The surface covered by the binder ran across a small sheet and an adjoining helix of a HicB family antitoxin, from a type II toxin-antitoxin system of a Rubrobacteraceae bacterium. It offered acidic side chains, a tryptophan, accessible strand backbone and patches of small nonpolar residues. The binder was an antibody Fv, numbered here sequentially along each chain.

Target sequence: MANYKYRVEIAYSEQDEGYIARVPELGCSAWGESVEEAAREVQDSIEAHLQALRKLGRPIPDPHVVTSA

Starting VH and VL: VH: QVQLVQSGAEVKKPGASVKVSCRASGYFIILDYVHWVRQAPGQGLEWMGWSYPPSGRTNYTQKFQGRVTLTTDTSINTAYMELSRLRPDDTAVYYCARLQPRGFGSYWLDPWGQGTLVTVSS VL: QSVLTQPPSASGSPGQSVTISCTGTSNNNIGDKYVSWYQHHPGKAPKLMIYENSKRASGVPDRFSGSKSGNTASLTVSGLQAEDEADYYCNSYGAKRRLVFGGGTKLTVL

Folding the sequences together gives this model.
């Protein structure tokens, strides 16, 4: 199972009447009716973007992980 | 160049089904939403629904719920719209279009396919 | 029935300006939503002209401009040219995550 370390930002969108999950390092996003659905949908978007980068021979962005003080 | 190229015109009898293809070039169809819009003769543009290729998830208007099926074959970079139980008033040009969901409120369709005329007549 | 209201037609002479309106309906207010505009020549794919109320799509001449005030969006075409003769559709978000279109405006260049 792929366990991506990219940042996922989730917020409610009044215009979409649902939640948008965004991944800044990859520039992708997904929509869902709930936080859980948006998070699941964006995992599929991450996988799709990584497959596209590999197919193009492009570098995979490093995730910016959070470390404890 | 990003393009969507659709299958050719179809003539169908009432009660039949039609399946329109929409092939992407210049990008991978798995990356973005695919929307479907139709235009009946003398009418404006009517939104039918979207599919999200990474998950296969779909969203349809109530009018088409139960009659439309949106699918994607990512191995050949192609989306499909199937409309069943055709009626004469389904005669229209059917368009596919890409939506890139970049942040909040990013709902515009670019590019569109060239359209597929489906004629339903006895 | 269209969900956004547009005049069915508009016209102007070459070199003049024409403004096409797009007004939200009772269940589809656009005051707090983004509006896009599409140009449609018969037999061709619709083409994105304006997105996010006022931003021009790539390759669209600066004589096309968009704006929104309250529940009404406007597309203005200045310096009219013969190739601008087309149908124009506004588009926004509907209730329950639908995209909604205006009824379309046939622009005639006299």

Binding was never measured; all structures and effects described here came from a structure prediction model. In the starting design, CDR-H1 and CDR-H2 lay along the helix, CDR-H3 reached over the sheet, and VL touched target Gln15 and Trp31. Each mutant was made from, and compared with, the best design so far, called the reference.

The first mutant combined VH D32N in CDR-H1 with VH P54V in CDR-H2. Asp32 had no consistent partner on the target, while Pro54 rested on target Asp44 and Ser45. Computed binding went up, and both substitutions entered the reference. Asn32 also lacked a steady partner, Val54 touched only Asp44, and VH Pro101 lost a backbone hydrogen bond to target Ser29. These contacts did not explain the gain, and neither substitution could be credited alone.

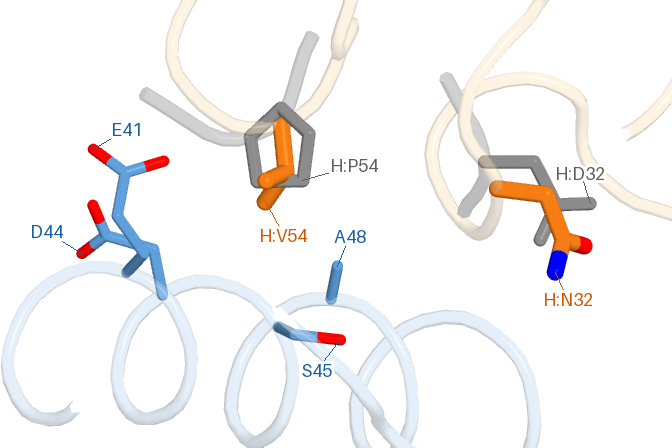
VH P54V and D32N, with old side chains in gray, new ones in orange, and target Glu41, Asp44, Ser45 and Ala48 in blue. Here and below, any dashes link polar atoms that lie close in one sampled model; some don't hold up in repeat predictions, and the text doesn't count them.

VH I30L changed a CDR-H1 residue that lay against Ala48 on the target helix. The mutant was predicted to bind more weakly and was dropped. Leucine still reached Ala48, but nearby VH Phe28 lost its contact with target Lys55. Moving the branch point of the side chain may have altered how the loop sat on the helix.

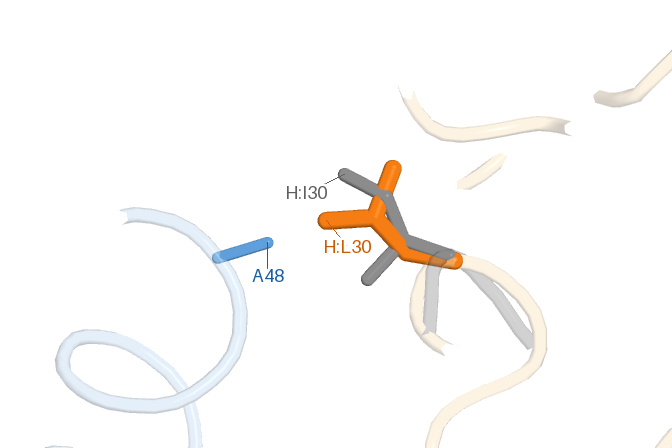
VH I30L beside target Ala48.

VH Y52H and Y107S replaced two tyrosines together. Tyr52 in CDR-H2 lay against target Ala30 and Glu41 and hydrogen-bonded to the Ser29 backbone; Tyr107 in CDR-H3 leaned on target Asp16 and hydrogen-bonded to it. The pair was predicted to be strongly deleterious and was not kept. The model could no longer place the binder reliably, so new contacts could not be read. Shrinking both side chains probably removed support from two loops at once.

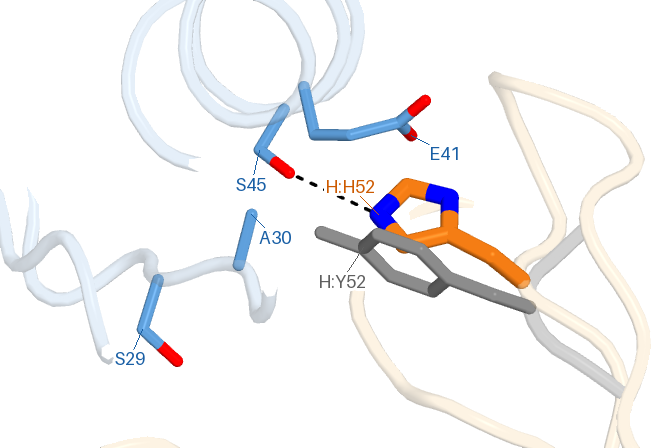
VH Y52H with target Ser29, Ala30, Glu41 and Ser45.

VH Y52F removed only the hydroxyl through which Tyr52 bonded to the target Ser29 backbone. This was predicted to be helpful, and the mutant became the reference. Phe52 retained the ring contacts with target Ala30 and Glu41. A hydroxyl must shed water to enter an interface, and here its hydrogen bond may not have repaid that cost.

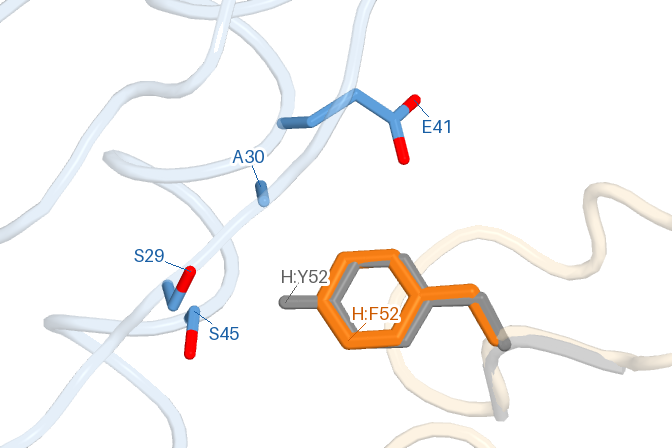
VH Y52F with target Ser29, Ala30, Glu41 and Ser45.

VH S55D and R57Y both fell in CDR-H2. Ser55 hydrogen-bonded to target Glu41, while Arg57 formed salt bridges with target Glu37 and Glu41, lay against Trp31 and bonded to its backbone. Computed binding went down sharply, and the reference stayed. No dependable arrangement of the complex emerged. Adding a negative charge and removing a positive one beside two glutamates probably turned attraction into repulsion, though the two effects were not separated.

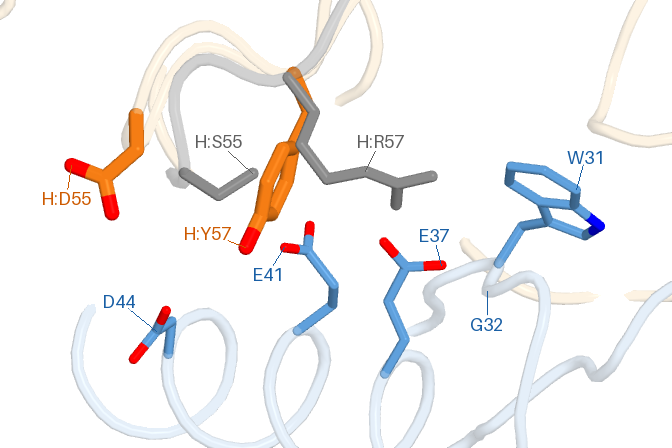
VH S55D and R57Y, laid onto the reference pose, near target Trp31, Glu37, Glu41 and Asp44.

VH F28D replaced the CDR-H1 ring that covered target Ala52, Lys55 and Leu56. It was predicted to be very harmful and was discarded. The binder's position became uncertain. Although aspartate could in principle pair with Lys55, this stretch of helix seemed to favor a broad nonpolar partner for its alanine, its leucine and the hydrocarbon stem of its lysine.

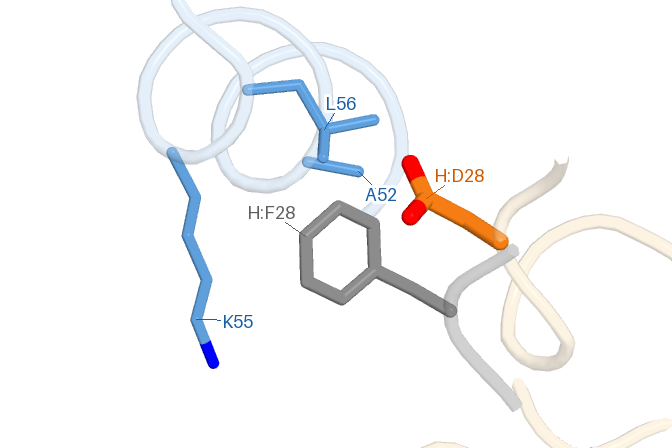
VH F28D facing target Ala52, Lys55 and Leu56.

VL G94Y put a ring into CDR-L3, where glycine had only grazed target Gln15 and Asp16. Computed binding went down, so glycine stayed. Tyrosine made equally faint contact, although neighboring VL Tyr93 gained a backbone hydrogen bond to Gln15. The contacts did not account for the loss; perhaps the loop benefited from glycine's conformational freedom.

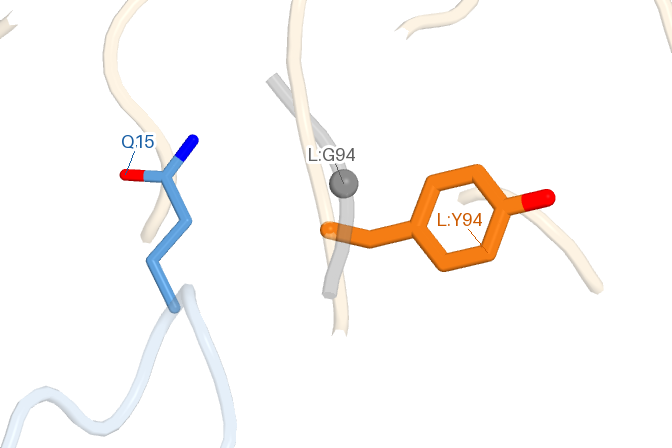
VL G94Y near target Gln15.

VH I30L was next combined with VH Y107G, altering the residues that touched target Ala48 and Asp16, respectively. This mutant was predicted to bind more weakly and was set aside. Leu30 kept its contact, but Gly107 had no lasting partner. VH Ser106 gained a hydrogen bond to target Gln15, while VH Tyr33, Arg57 and Pro101 lost their packing against target Ala30, Glu37 and Ser29, respectively. Because I30L had been unfavorable alone, the cost of removing the tyrosine remained unclear.

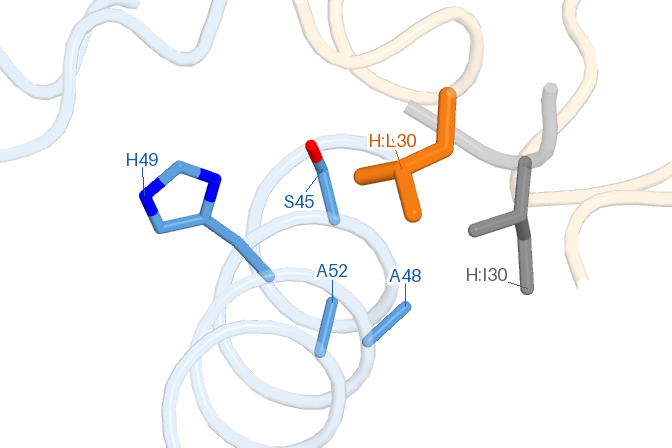
VH I30L with target Ser45, Ala48, His49 and Ala52.

VH L31Y enlarged a CDR-H1 leucine nestled among target Ala48, His49 and Ala52. The substitution was predicted to be strongly deleterious, and leucine was retained. Tyrosine reached His49 and Ala52 but lost Ala48, and VH Arg57 no longer packed against target Glu37. The space beside the two alanines probably suited a compact branched side chain better than a long, flat ring.

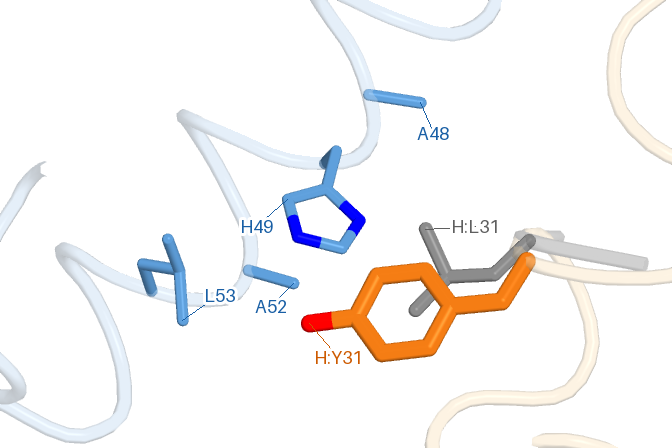
VH L31Y among target Ala48, His49, Ala52 and Leu53.

VH F52Y with Y107F restored a hydroxyl to the ring on target Ala30 and Glu41, and removed one from the ring bonded to target Asp16. Computed binding fell steeply, and neither substitution was kept. Tyr52 hydrogen-bonded to target Ser45 and the Ser29 backbone, whereas Phe107 scarcely reached Asp16. VH Tyr33, Arg57 and Pro101 again lost packing contacts. Reversing the helpful Y52F probably contributed, and losing the bond to Asp16 may have added to the cost.

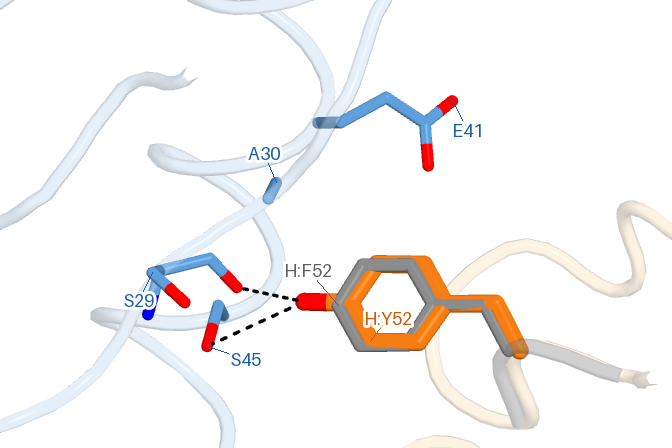
VH F52Y with target Ser29, Ala30, Glu41 and Ser45.

VL K33R exchanged one basic residue for another in CDR-L1, where lysine rested against target Gln15. It was predicted to be neutral, and the reference was unchanged. Arginine made the same contact, suggesting that either long side chain could serve there.

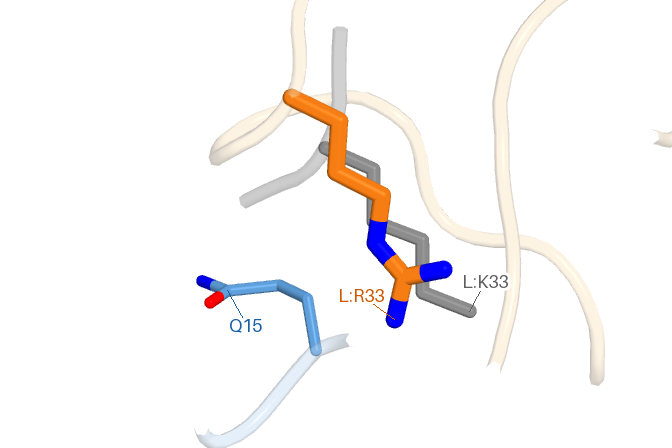
VL K33R beside target Gln15.

VH L31D and F104R introduced charges at two nonpolar positions. Leu31 touched target Ala48, His49 and Ala52, and Phe104 in CDR-H3 spread over target Glu9, Ile10, Ala11, Ile20 and Arg22 on the sheet. The mutant was predicted to bind far more weakly and was rejected. The model found no convincing placement for it. Burying either charge could have been costly, and Arg104 might also have been repelled by target Arg22.

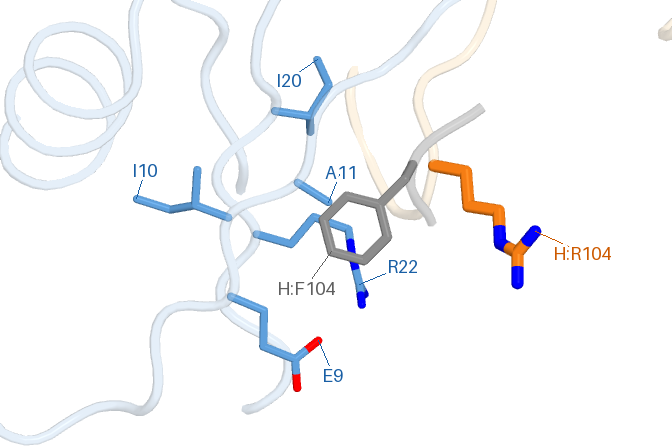
VH F104R over target Glu9, Ile10, Ala11, Ile20 and Arg22.

VL K96Q removed a charge from CDR-L3. Lys96 lay along target Trp31, formed a salt bridge with Glu33 and shared a hydrogen bond between backbones with Asp16. The change was predicted to be very harmful, so lysine stayed. The complex could not be modelled with confidence. Since glutamine could in principle keep the backbone bond, the likely loss was the lysine side chain's reach across the tryptophan to the glutamate.

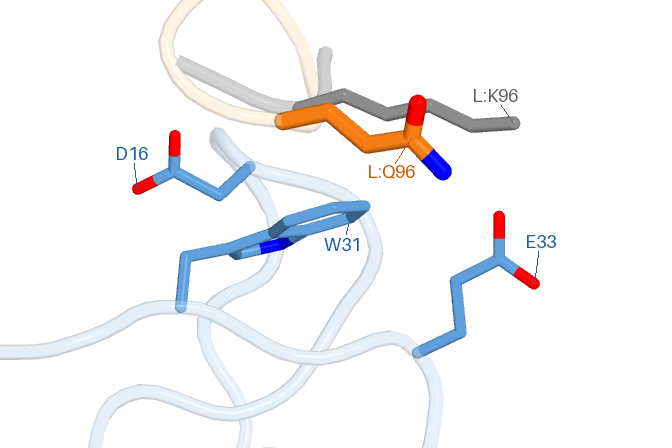
VL K96Q, laid onto the reference pose, with target Asp16, Trp31 and Glu33.

VH R57Y was then paired with VH G103F in CDR-H3. Arg57 engaged target Trp31, Glu37 and Glu41, while Gly103 only brushed target Ile20 and Arg22. Computed binding dropped greatly, and the pair was discarded. The binding geometry was left unresolved. Both mutants containing R57Y had fared this way, consistent with a need for the salt bridges, but neither isolated it, and Phe103 could also have crowded the sheet.

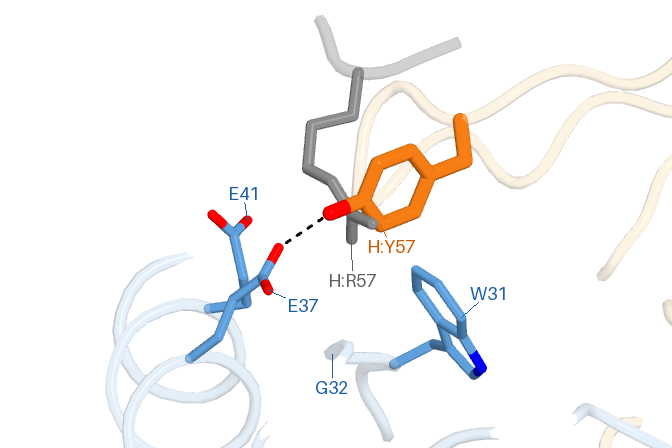
VH R57Y near target Trp31, Gly32, Glu37 and Glu41.

VH Y33P replaced a CDR-H1 tyrosine that sat on target Ala30 and hydrogen-bonded to the Trp31 backbone. Proline was predicted to be highly deleterious and was not adopted. No trustworthy contacts could be assigned. The substitution removed both ring and hydroxyl and constrained the backbone, so lost contacts and a distorted loop were both plausible causes.

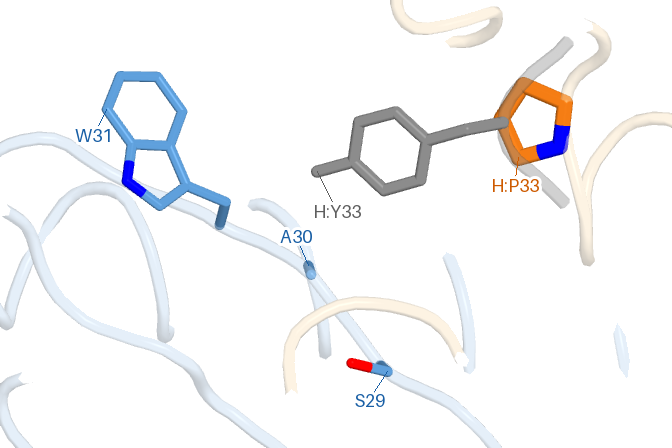
VH Y33P, laid onto the reference pose, beside target Ser29, Ala30 and Trp31.

VH F52Y and F104L changed two phenylalanines. Phe52 lay against target Ala30 and Glu41, and Phe104 covered target Glu9, Ile10, Ala11, Ile20 and Arg22. The combination was predicted to be very harmful, and the reference kept both residues. Tyr52 regained its hydrogen bond to the target Ser29 backbone, but Leu104 reached only Ile20, and VH Tyr33 and Pro101 lost their packing against target Ala30 and Ser29, respectively. Leucine was probably too small to span this patch of sheet, although the return to tyrosine at VH 52 likely shared in the cost.

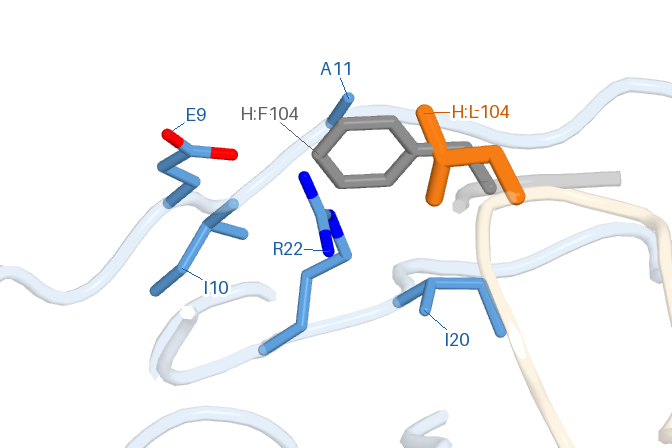
VH F104L over target Glu9, Ile10, Ala11, Ile20 and Arg22.

VH S55K placed a positive charge where serine hydrogen-bonded to target Glu41. The mutant was predicted to bind much more weakly, and serine remained. Despite the acidic surroundings, the model did not settle on a binding mode. Together with the mutant containing S55D, this suggested that small size and hydrogen-bond geometry mattered more here than charge.

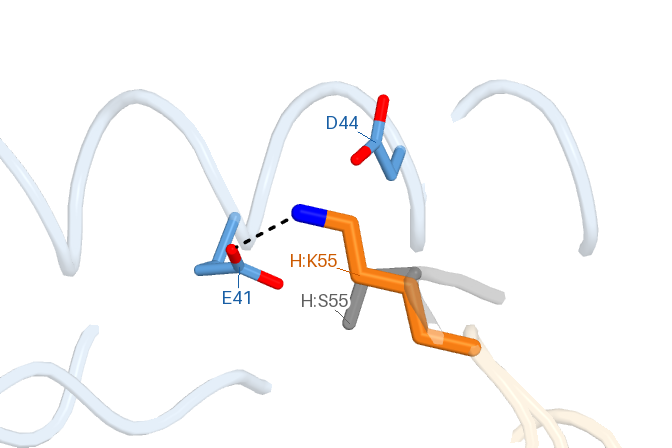
VH S55K near target Glu41 and Asp44.

VH P101V changed the CDR-H3 proline that rested on target Ser29. Computed binding went up greatly, and this mutant became the reference. Valine itself hardly touched Ser29, and VH Phe104 lost its contact with target Glu9, but VL Arg97 gained packing against target Ser29 and Ala30. Releasing the proline's constraint may have let the loops of both chains settle better around that strand, making the benefit indirect.

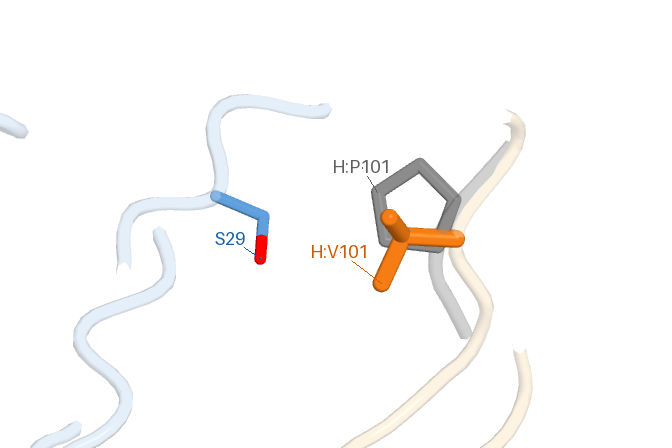
VH P101V beside target Ser29.

The best design overall carried VH D32N, Y52F, P54V and P101V with an unchanged VL. It was predicted to bind far more tightly than the starting design, through a confidently modelled interface.

Final VH and VL: VH: QVQLVQSGAEVKKPGASVKVSCRASGYFIILNYVHWVRQAPGQGLEWMGWSFPVSGRTNYTQKFQGRVTLTTDTSINTAYMELSRLRPDDTAVYYCARLQVRGFGSYWLDPWGQGTLVTVSS VL: QSVLTQPPSASGSPGQSVTISCTGTSNNNIGDKYVSWYQHHPGKAPKLMIYENSKRASGVPDRFSGSKSGNTASLTVSGLQAEDEADYYCNSYGAKRRLVFGGGTKLTVL

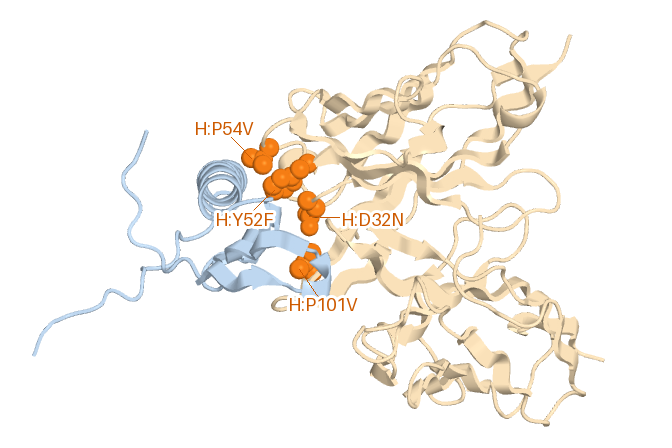
The whole final complex, with the target in pale blue, the binder in pale orange and side chains that differ from the start as orange spheres.

On this target's helix, the predictions favored well-fitted nonpolar side chains from CDR-H1: VH Phe28 over Ala52, Lys55 and Leu56, and VH Ile30 and Leu31 around Ala48. Beside target Glu37 and Glu41, they favored a small hydrogen-bonding residue at VH 55 and, judging from paired substitutions, arginine at VH 57.

On the sheet, the preferred binder presented aromatic rings: VH Tyr33 at the target Trp31 backbone, phenylalanine rather than tyrosine at VH 52, and probably VH Phe104 over target Ala11, Ile20 and Arg22. VL Lys96 supplied a long positive side chain for target Trp31 and Glu33. VH Tyr107 served target Asp16, though its contribution was never isolated. Valine was favored over proline at VH 101 and glycine over tyrosine at VL 94, while VL 33 accepted lysine or arginine. The predictions argued against putting charges on the nonpolar patches, removing basic residues that met glutamates, adding bulk at VH 31 or 55, and placing proline at VH 33.